The target is the head-tail adaptor protein from Pseudovibrio exalbescens.

Target sequence: MGAGKFDTPMTLSAPSVSLAPTGDDETVYLPQAVVWAQVRPRRVAATPQAGRLQETTGYTVRLRYRADVLPGWLLEAGPLRLRVETVVDPDQRTRVLDLTCRQLEEAS

Starting binder, an antibody Fv with VH and VL each numbered sequentially from 1: VH: EVKLVESGGGLVAPGGSLKLSCAASGFTLGSGLMSWVRQTPEKRLEWVAYIYPANGKTYYPDTVKGRFTISRDNAKNTLYLQMSSLKSEDTAIYYCIRNDGITAYWGQGTTLTVSS VL: DVLMTQTPLSLPVSLGDQASISCRSSQTDEDDIDPGGFEWYLQKPGQSPKLLIYRASERASGVPDRFSGSGSGTDFTLKISRVEAEDLGVYYCFQDYRLPWTFGGGTKLEIK

The predicted pose of the binder on its target:
């Protein structure tokens, strides 16, 4: 299967919080690198809410190991915008990094 | 344009110390990955350190671990390599490198000679 | 440590020849069939190394299309379809998929 390929270039960005002119906090994302990723959709369990069920699109992303990625970071490829939820070195051998992500709508 | 300029090389006796600098321009050190790579007189290339400037995380191969320290000053846009307990095997041209995932930028290099 | 073995150590050519340089790594990236941690560099006389090929086969910006990289697993090849004088120098392979990151010993491309 082609499922093992790191074939998706994504812009990896760190969140930074700044104060908007109105006094509210604002998150901006600062690009750190282009990374090549293995991106796979994962089905997130539907959560009952107010009498309806809503399926939220999640993603599993594998990168080559890097020491800087944290929850809250952003990965982008074209229209796809993914916020990192978890970061795992799956065998603790500093070879790869497994991320769980959720898709964001338009600019947050 | 990205530009990296190393300085601080020189002649040092064995057991001595020296600090190299790399002045960066054309980008802010708060991004990317920065490294030092050395080229021995035999023209072999050896990676000796990296740092992620955003969080300060570093790594060293065993050949220099405990003797070399990579660091940065983001306000001065400058990367450093502090070297101690120098050996003749550390004689090399030292290059500062920035990698952004699609290209690698190398400085011109600065030469360290460790000799009695 | 991943040992990167380049062959040949020296490659004499005439201008216009095709050239081929091999690099073999002692370990493969078991979880990644994409050779994303494999690069080729050229160091011309008196200059610092410059990136030619990344991810085994992608040309860096400004690199002519006469350069091509290929390979996967442990075996990688750089080819130059028609050697020009500006291509002379020392070629290095490099891996960054396993710490510590390591370079090959170099292949000198020179005129016969």
């Amino acid at each position: 299967m082609g499922a093992g390929k790191f074939d998706t270039p994504m812009t990896l960005s760190a969140p930074s919080v700044s104060l908007a002119p109105t006094g509210d906090d604002e998150t901006v994302y600062l690009p750190q690198a282009v990374v090549w990723a293995q991106v796979r959709p994962r089905r997130v369990a539907a959560t009952p809410q107010a009498g309806r069920l809503q399926e939220t699109t999640g993603y599993t992303v594998r990168l080559r190991y890097r020491a800087d990625v944290l929850p809250g970071w952003l990965l982008e490829a074209g229209p796809l915008r993914l916020r990192v939820e978890t970061v795992v070195d799956p065998d603790q051998r500093t070879r790869v990094l497994d991320l769980t992500c959720r898709q964001l709508e338009e600019a947050s | 344009e990205v530009k990296l300029v190393e300085s601080g090389g020189g002649l040092v006796a064995p057991g001595g110390s020296l600090k190299l600098s790399c002045a960066a321009s054309g980008f802010t050190l708060g991004s990317g990955l920065m490294s030092w790579v050395r080229q021995t007189p035999e023209k072999r290339l050896e990676w000796v350190a990296y740092i992620y400037p955003a969080n300060g995380k570093t790594y060293y191969p065993d050949t220099v671990k405990g003797r070399f320290t990579i660091s940065r000053d983001n306000a001065k846009n400058t990367l450093y390599l502090q070297m101690s307990s120098l050996k003749s095997e550390d004689t090399a041209i030292y290059y500062c490198i920035r990698n952004d995932g699609i290209t690698a930028y190398w400085g011109q290099g600065t030469t360290l000679t460790v000799s009695s | 440590d991943v040992l990167m073995t380049q062959t040949p150590l020296s490659l004499p050519v005439s201008l216009g020849d095709q050239a081929s340089i091999s690099c073999r790594s002692s370990q493969t990236d078991e979880d990644d069939i994409d050779p994303g941690g494999f690069e080729w560099y050229l160091q011309k006389p008196g200059q610092s190394p410059k990136l030619l090929i990344y991810r085994a086969s992608e040309r860096a910006s400004g690199v002519p299309d006469r350069f091509s990289g290929s390979g996967s697993g442990t075996d990688f090849t750089l080819k130059i379809s028609r050697v020009e004088a500006e291509d002379l120098g020392v070629y290095y392979c490099f891996q960054d998929y396993r710490l510590p990151w390591t370079f090959g010993g170099g292949t000198k491309l020179e005129i016969k």

All the structures and binding outcomes discussed here are computed predictions, not measurements.

The first variant carries two substitutions in CDR-L1, I33L and G36E. In the starting design, VL I33 packs against the target's K5, while VL G36 only grazes the target's R64. The variant ranks better than the starting design and becomes the baseline. VL L33 now packs on the target's F6, R95 and V96, and VL E36 packs on F6. The VL Y97 backbone gains an H-bond to R95, although VL D34 gives up its packing on F6. A likely reason is the wider nonpolar contact made by leucine, but the two substitutions arrive together and their shares can't be separated.

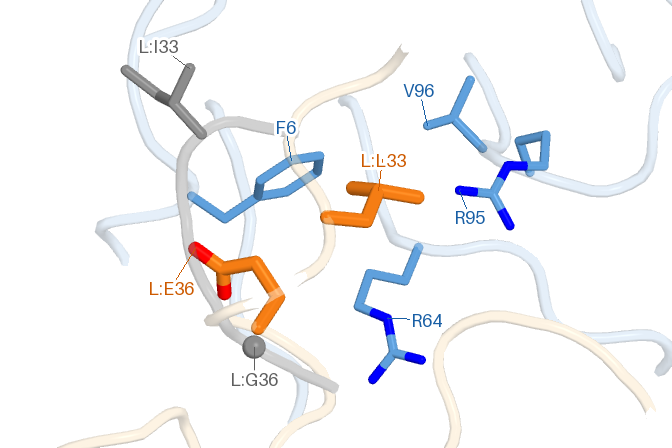
VL I33L and G36E, with the old binder laid onto the new pose: old side chains in gray, new ones in orange, and the target's F6, R64, R95 and V96 in blue. Here and below, any dashes link polar atoms that lie close in one sampled model; the text goes by what most predictions agree on, which may be fewer bonds.

The next variant pairs S31N in CDR-H1 with D96W in CDR-L3. VH S31 packs on the target's Q32. VL D96 makes a backbone H-bond to the target's R64 and a salt bridge with the same residue. The calculation strongly disfavors this pair, so the baseline is unchanged. The model doesn't place the variant reliably, which leaves no new contacts to read. Tryptophan can't replace the negative charge that faces R64, and this may contribute, but the share of each substitution is unknown.

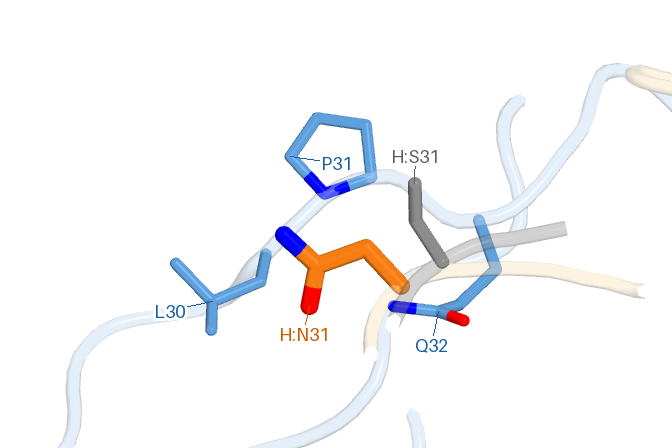
VH S31N, shown with the target's L30, P31 and Q32.

P100R is a single substitution in CDR-L3. VL P100 has no steady contact with the target. The variant is a better predicted binder than the baseline, and P100R is carried forward. VL R100 makes no steady contact either; the changes appear elsewhere. The side chains of VH Y52 and VH K57 each gain an H-bond to the backbone of the target's A67, and VH A54 now packs on W73. In exchange, VL D29 loses a salt bridge with R95, VL E30 loses one with R93, and VL D31 is no longer close to the target's like-charged D91. The contacts don't show how a change at position 100 leads to any of this.

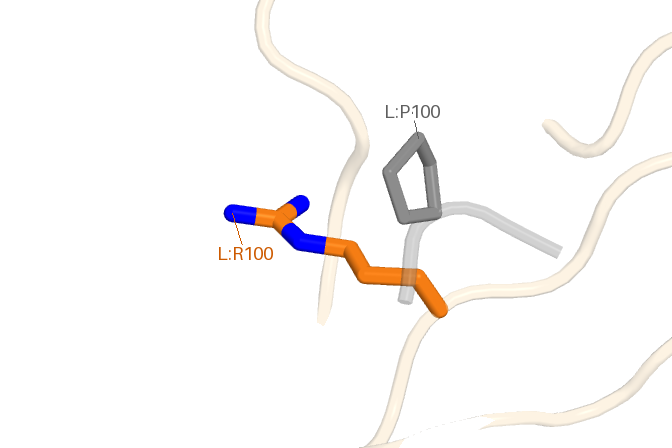
VL P100R, with no target residue close enough to be drawn.

R98G, also in CDR-L3, removes a long side chain altogether. VL R98 packs on the target's R93, T94 and R95 and its side chain H-bonds to the backbone of R93, even though its charge sits close to that of R93. This variant ranks worse, and R98 stays in the baseline. VL G98 has only a faint contact with T94. VL D34 gains a salt bridge with R95, which evidently doesn't compensate. The probable cause is the lost packing and H-bond, which seem to outweigh any relief from separating two arginines.

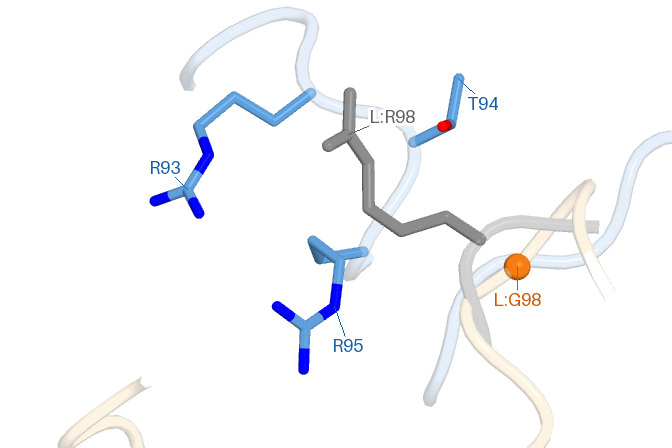
VL R98G, shown with the target's R93, T94 and R95.

Y52M moves to CDR-H2. VH Y52 packs on the target's R66, A67 and D68, and its side chain H-bonds to the backbone of A67. The predicted loss is large, and the baseline keeps its tyrosine. VH M52 packs on D68 alone. VH K57 loses its H-bond to the backbone of A67, and VH Y59 no longer packs there. Some contacts appear near the target's Q32: VH P53 packs on it and the VH A54 backbone H-bonds to it, while the VH S31 side chain H-bonds to the backbone of P31. Methionine is nonpolar but has neither an aromatic ring nor a hydroxyl, which probably explains the loss around A67.

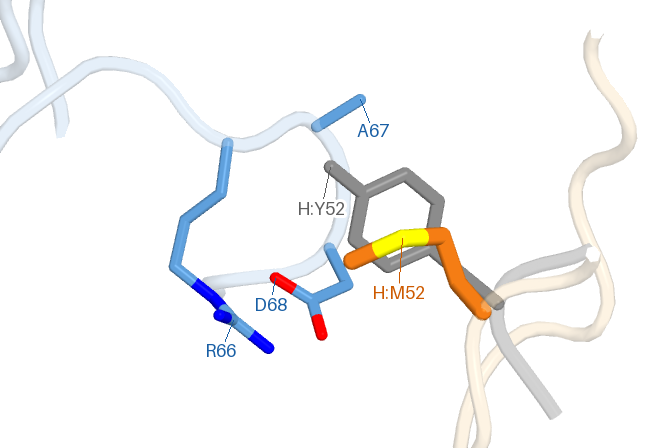
VH Y52M, shown with the target's R66, A67 and D68.

D29E, in CDR-L1, lengthens an acidic side chain by one carbon. In the current baseline, VL D29 forms a salt bridge with the target's R93. The variant ranks about level with the baseline, which is kept. VL E29 comes only loosely near R93 in this pose. The negative charge is preserved, which may be why so little changes in the ranking.

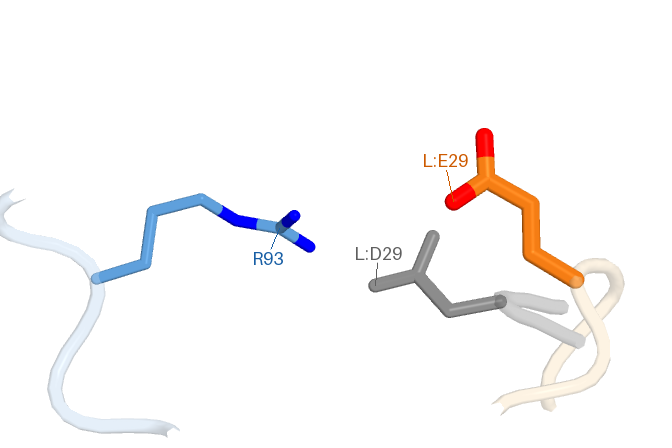
VL D29E, shown with the target's R93.

Next come two neighbors in VL, Y54Q in the framework and R55F in CDR-L2. VL Y54 packs on the target's W36. VL R55 packs on W36 too, and its side chain H-bonds to the backbone of F6. The variant is a far poorer predicted binder and is set aside. Its pose is too uncertain to yield contacts. Glutamine gives up the aromatic ring beside W36 and phenylalanine can't make the arginine's H-bond, so either change could plausibly hurt; this variant doesn't say which does.

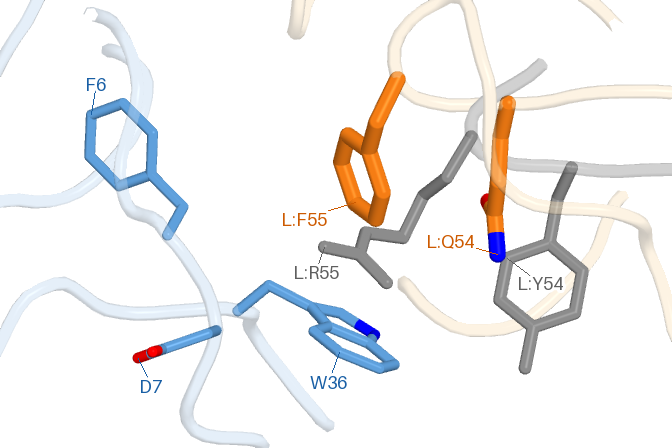
VL Y54Q and R55F, shown with the target's F6, D7 and W36.

Another variant returns to VH position 52 with Y52W and adds D100S in CDR-H3. VH Y52 has the contacts with R66, A67 and D68 described above, and VH D100 shares a backbone-to-backbone H-bond with the target's V34. The predicted effect is strongly negative, and neither change is kept. The model gives no dependable placement for either new residue. Tryptophan is aromatic but bulkier than tyrosine and lacks its hydroxyl, a possible reason for the drop, though D100S may be responsible for some or all of it.

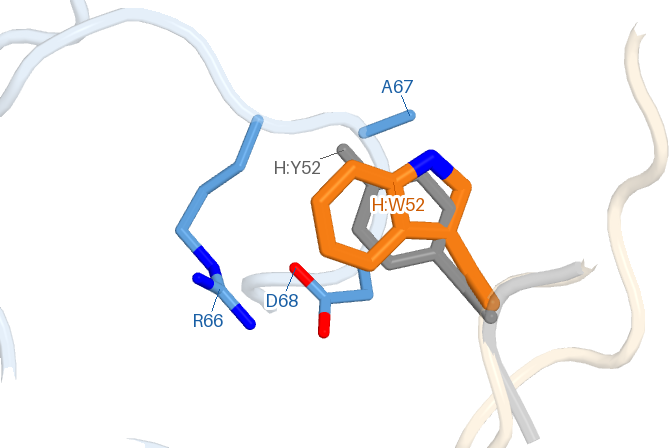
VH Y52W, shown with the target's R66, A67 and D68.

VH Y52R is tried together with VL G37I in CDR-L1. VH Y52 has the same role as before, and VL G37 makes only slight contact with the target's R64. The calculation disfavors the pair by a wide margin, leaving the baseline as it was. Again the pose can't be trusted for contacts. Arginine at VH 52 would bring a positive charge toward the target's R66 and remove the aromatic ring, which may matter, but G37I can't be ruled out as a cause.

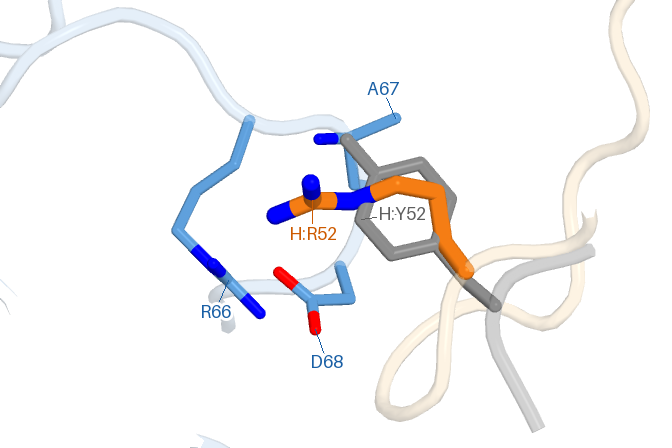
VH Y52R laid onto the earlier design's pose, shown with the target's R66, A67 and D68.

G32K in CDR-H1 and R98K in CDR-L3 are tested together. VH G32 shares a backbone-to-backbone H-bond with the target's Q32, and VL R98 has its packing on R93, T94 and R95 plus the H-bond to the backbone of R93. The pair ranks far worse, so both original residues remain. No reliable contacts can be read for the lysines. Lysine at VL 98 preserves the charge, so charge alone evidently doesn't rescue this variant; whether the damage comes from there or from the bulk added at VH G32 is unresolved.

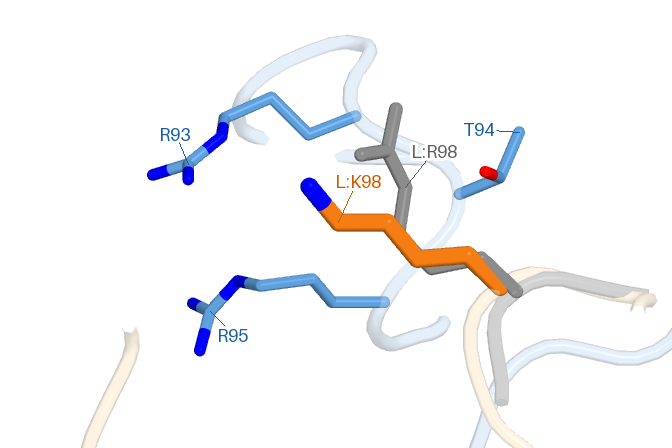
VL R98K, shown with the target's R93, T94 and R95.

VH Y52L is combined with VL D29E, the CDR-L1 substitution already seen alone. VH Y52 holds the region of R66, A67 and D68, and VL D29 bridges to R93. There is a large predicted loss, and the baseline stands. VH L52 still packs on A67 and D68 but loses R66 and the H-bond to the A67 backbone, and VH Y59 drops its packing on A67. The VH A54 backbone gains an H-bond to Q32, and VL E29 keeps the salt bridge with R93. Since D29E alone leaves the ranking about level, Y52L is the likelier source of the loss: leucine offers nonpolar surface but no ring and no H-bond.

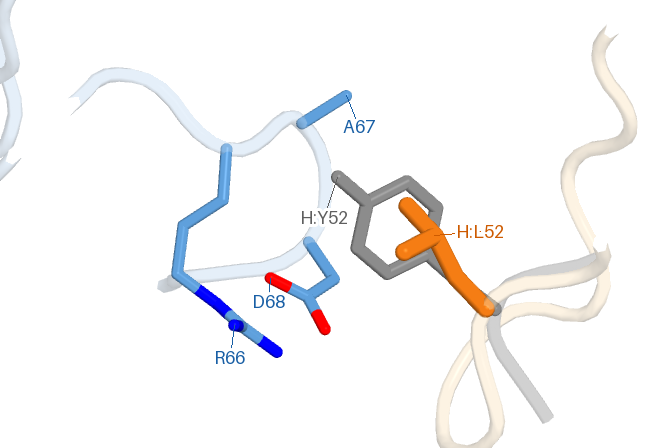
VH Y52L, shown with the target's R66, A67 and D68.

N55D in CDR-H2 and D96N in CDR-L3 swap an amide and an acid in opposite directions. The side chain of VH N55 H-bonds to the backbone of the target's A67 and packs on D68. VL D96 has its backbone H-bond and its salt bridge to R64. The variant proves a much poorer predicted binder, and neither substitution is adopted. VH D55 merely skims A67 and D68, while VL N96 retains only the backbone H-bond. VH G32 and VH K57 also lose their H-bonds, to Q32 and to the A67 backbone respectively. An aspartate near the target's D68 places like charges together, a plausible cause, but the lost charge at VL 96 may contribute too.

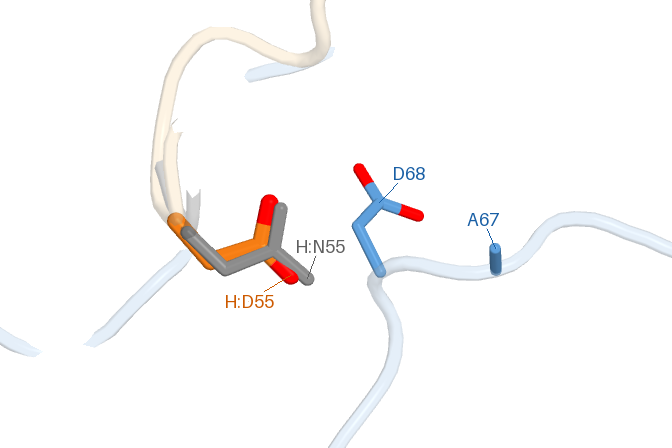
VH N55D, shown with the target's A67 and D68.

R55L tests the CDR-L2 arginine by itself. VL R55 packs on the target's W36 and its side chain H-bonds to the backbone of F6. This substitution is heavily disfavored, and the arginine stays. VL L55 still packs on W36, but the H-bond to F6 is gone. VL D29 exchanges its salt bridge with R93 for one with R95, VH G32 loses its H-bond with Q32, and VL L33 no longer packs on R95. Packing on W36 evidently isn't enough here; the missing polar contact with F6 is a probable reason.

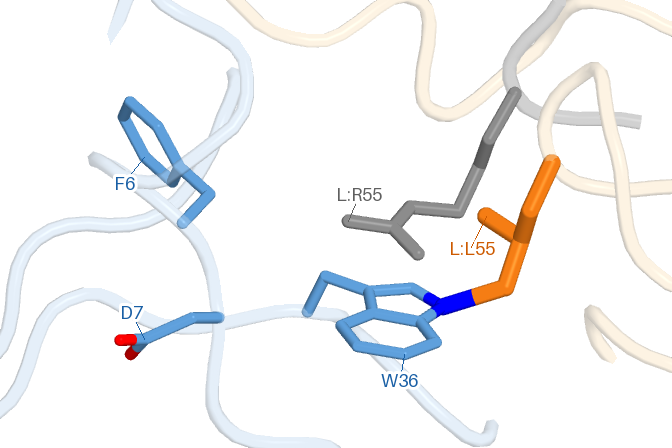
VL R55L, shown with the target's F6, D7 and W36.

E30D and D34G both fall in CDR-L1. Neither VL E30 nor VL D34 has a steady contact with the target in the baseline. The prediction favors this variant, which takes over as the baseline. VL D30 still has no steady contact and VL G34 just brushes R64. The visible change is at VL E36, whose side chain now H-bonds to the backbone of W36 and packs on W36, while its backbone H-bonds to R64. Lost are its packing on F6, the packing of VL L33 on V96, and the H-bond between VH G32 and Q32. The smaller side chains may let the loop settle differently, but which substitution matters can't be told.

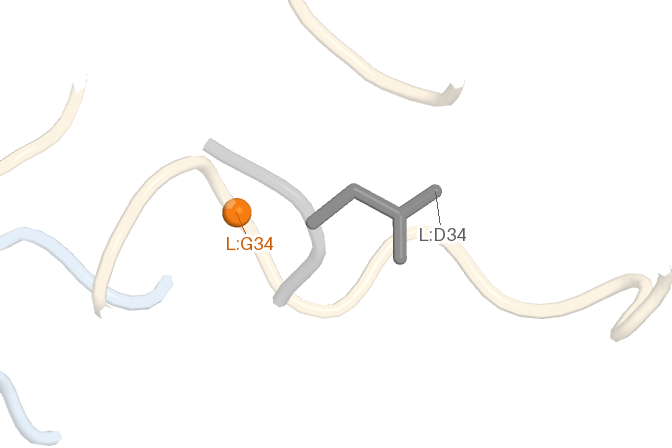
VL D34G, with the old binder laid onto the new pose and no target residue close enough to be drawn.

L99G removes a nonpolar side chain from CDR-L3. VL L99 packs on the target's Y65 and T94. The variant ranks worse than the baseline, which retains the leucine. VL G99 has no steady contact. VL E36 loses its side-chain H-bond and packing at W36 and returns to F6, and VL L33 leaves R64. The H-bond between VH G32 and Q32 reappears, and VL D96 gains a salt bridge with R64. The simplest inference is that the lost nonpolar contact costs more than these gains return.

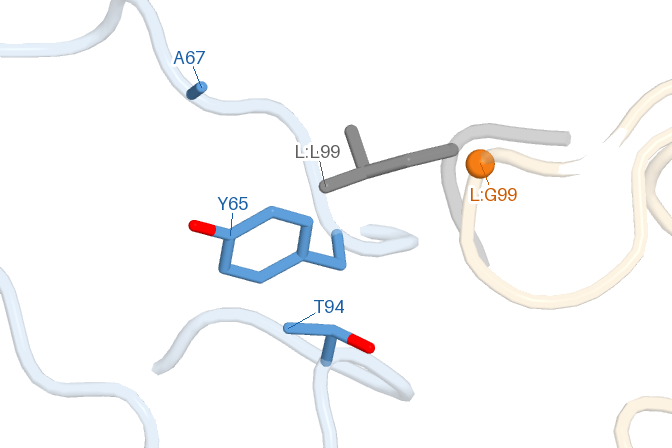
VL L99G, shown with the target's Y65, A67 and T94.

L99G appears again, this time with R98Y beside it. VL R98 supplies packing on R93, T94 and R95 and the H-bond to the R93 backbone; VL L99 packs on Y65 and T94. The predicted loss is large, and the baseline doesn't move. VL Y98 packs on R95 only, and VL G99 touches nothing steadily. VH K57 loses its H-bond to the A67 backbone, VL L33 its packing on F6, and VL E36 its H-bond to the W36 backbone. L99G alone does less harm, so R98Y probably adds to it: the tyrosine doesn't recover what the arginine reaches.

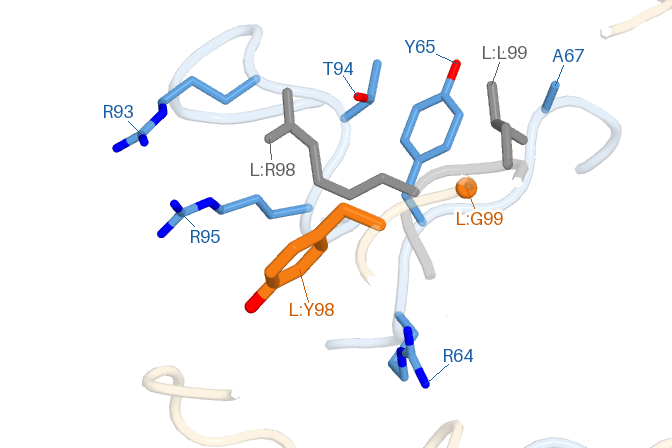
VL R98Y and L99G, shown with the target's R64, Y65, A67, R93, T94 and R95.

G34R puts a long, charged side chain where the baseline has glycine in CDR-L1. VL G34 has only marginal contact with R64. The ranking is essentially unchanged, and glycine is kept. VL R34 finds no steady contact. VL E36 trades its contacts at W36 and its backbone H-bond to R64 for packing on F6, VL L33 packs on V96, and VL D96 gains a salt bridge with R64. These gains and losses may roughly cancel.

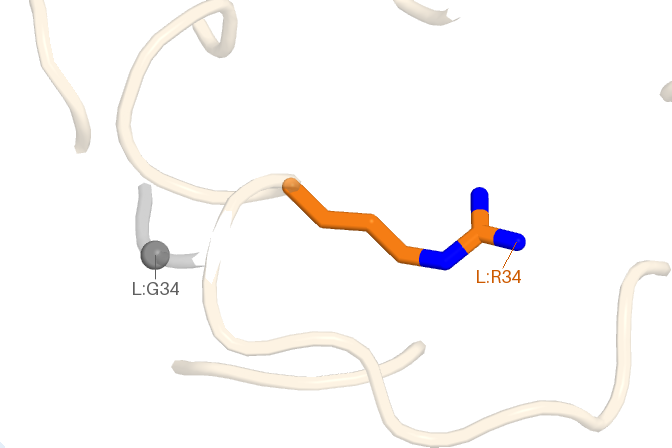
VL G34R, with the old binder laid onto the new pose and no target residue close enough to be drawn.

A54Q in CDR-H2 is paired with Y54L in the VL framework. VH A54 packs on the target's W73, and VL Y54 packs on W36. The variant ranks far worse, and neither change is carried forward. VH Q54 actually touches more, packing on A14, Q32 and W73, but VL L54 has no steady contact. VL L33 gains packing on V96, while VH I102 loses W36 and VL R98 loses T94. The lost aromatic contact at W36 is a reasonable suspect, though A54Q can't be cleared.

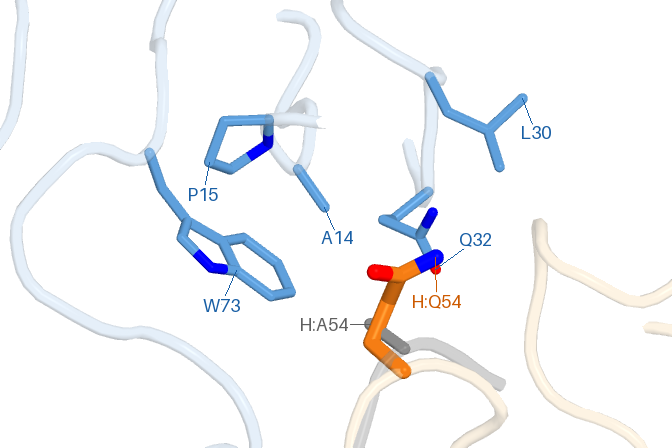
VH A54Q, shown with the target's A14, P15, L30, Q32 and W73.

The best design is therefore the baseline that includes VL E30D, I33L, D34G, G36E and P100R, with VH unchanged. It ranks far better than the starting design by prediction.

Final design: VH: EVKLVESGGGLVAPGGSLKLSCAASGFTLGSGLMSWVRQTPEKRLEWVAYIYPANGKTYYPDTVKGRFTISRDNAKNTLYLQMSSLKSEDTAIYYCIRNDGITAYWGQGTTLTVSS VL: DVLMTQTPLSLPVSLGDQASISCRSSQTDDDDLGPEGFEWYLQKPGQSPKLLIYRASERASGVPDRFSGSGSGTDFTLKISRVEAEDLGVYYCFQDYRLRWTFGGGTKLEIK

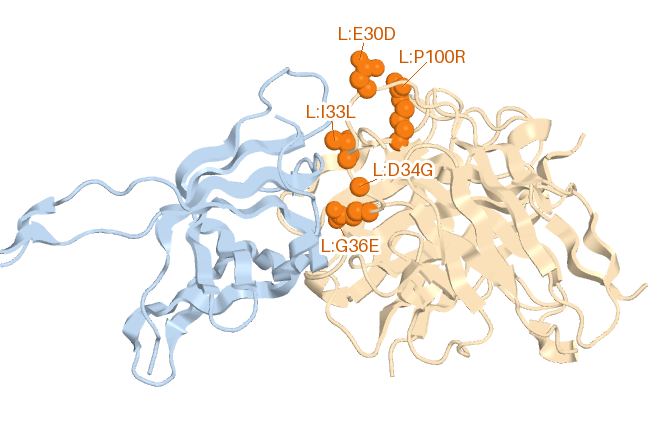
The whole final complex, with the target in pale blue, the binder in pale orange, and the side chains that differ from the start as orange spheres.

What does this target want from a binder? The predictions favor a tyrosine at VH 52, where a ring and a hydroxyl serve R66, A67 and D68. Methionine ranks far worse there on its own, as do leucine, tryptophan and arginine in combinations. Beside it, VH N55 and K57 offer side-chain H-bonds to the A67 backbone; an acid at 55 is best avoided near D68, though that test also changed VL D96.

On the VL side, R55 is the clearest requirement: it packs on W36 and H-bonds to the F6 backbone, and leucine manages only the first. An aromatic residue at VL 54 also seems to suit W36, but both replacements came with other changes. At VL 98, arginine is favored over glycine, and variants with lysine or tyrosine there also rank far worse, though in combinations. VL L99 supplies useful nonpolar contact with Y65 and T94.

The target's R64, R93 and R95 make acidic residues in the VL loops sensible. At VL 29, aspartate and glutamate rank about the same, and VL D31 pairs with R95. VL L33 and E36 came in together with a predicted gain, so they are best treated as a pair. VL 34 tolerates glycine or arginine. Above all, avoid trimming side chains that already hold contacts, and don't assume that more contacts mean a better predicted binder.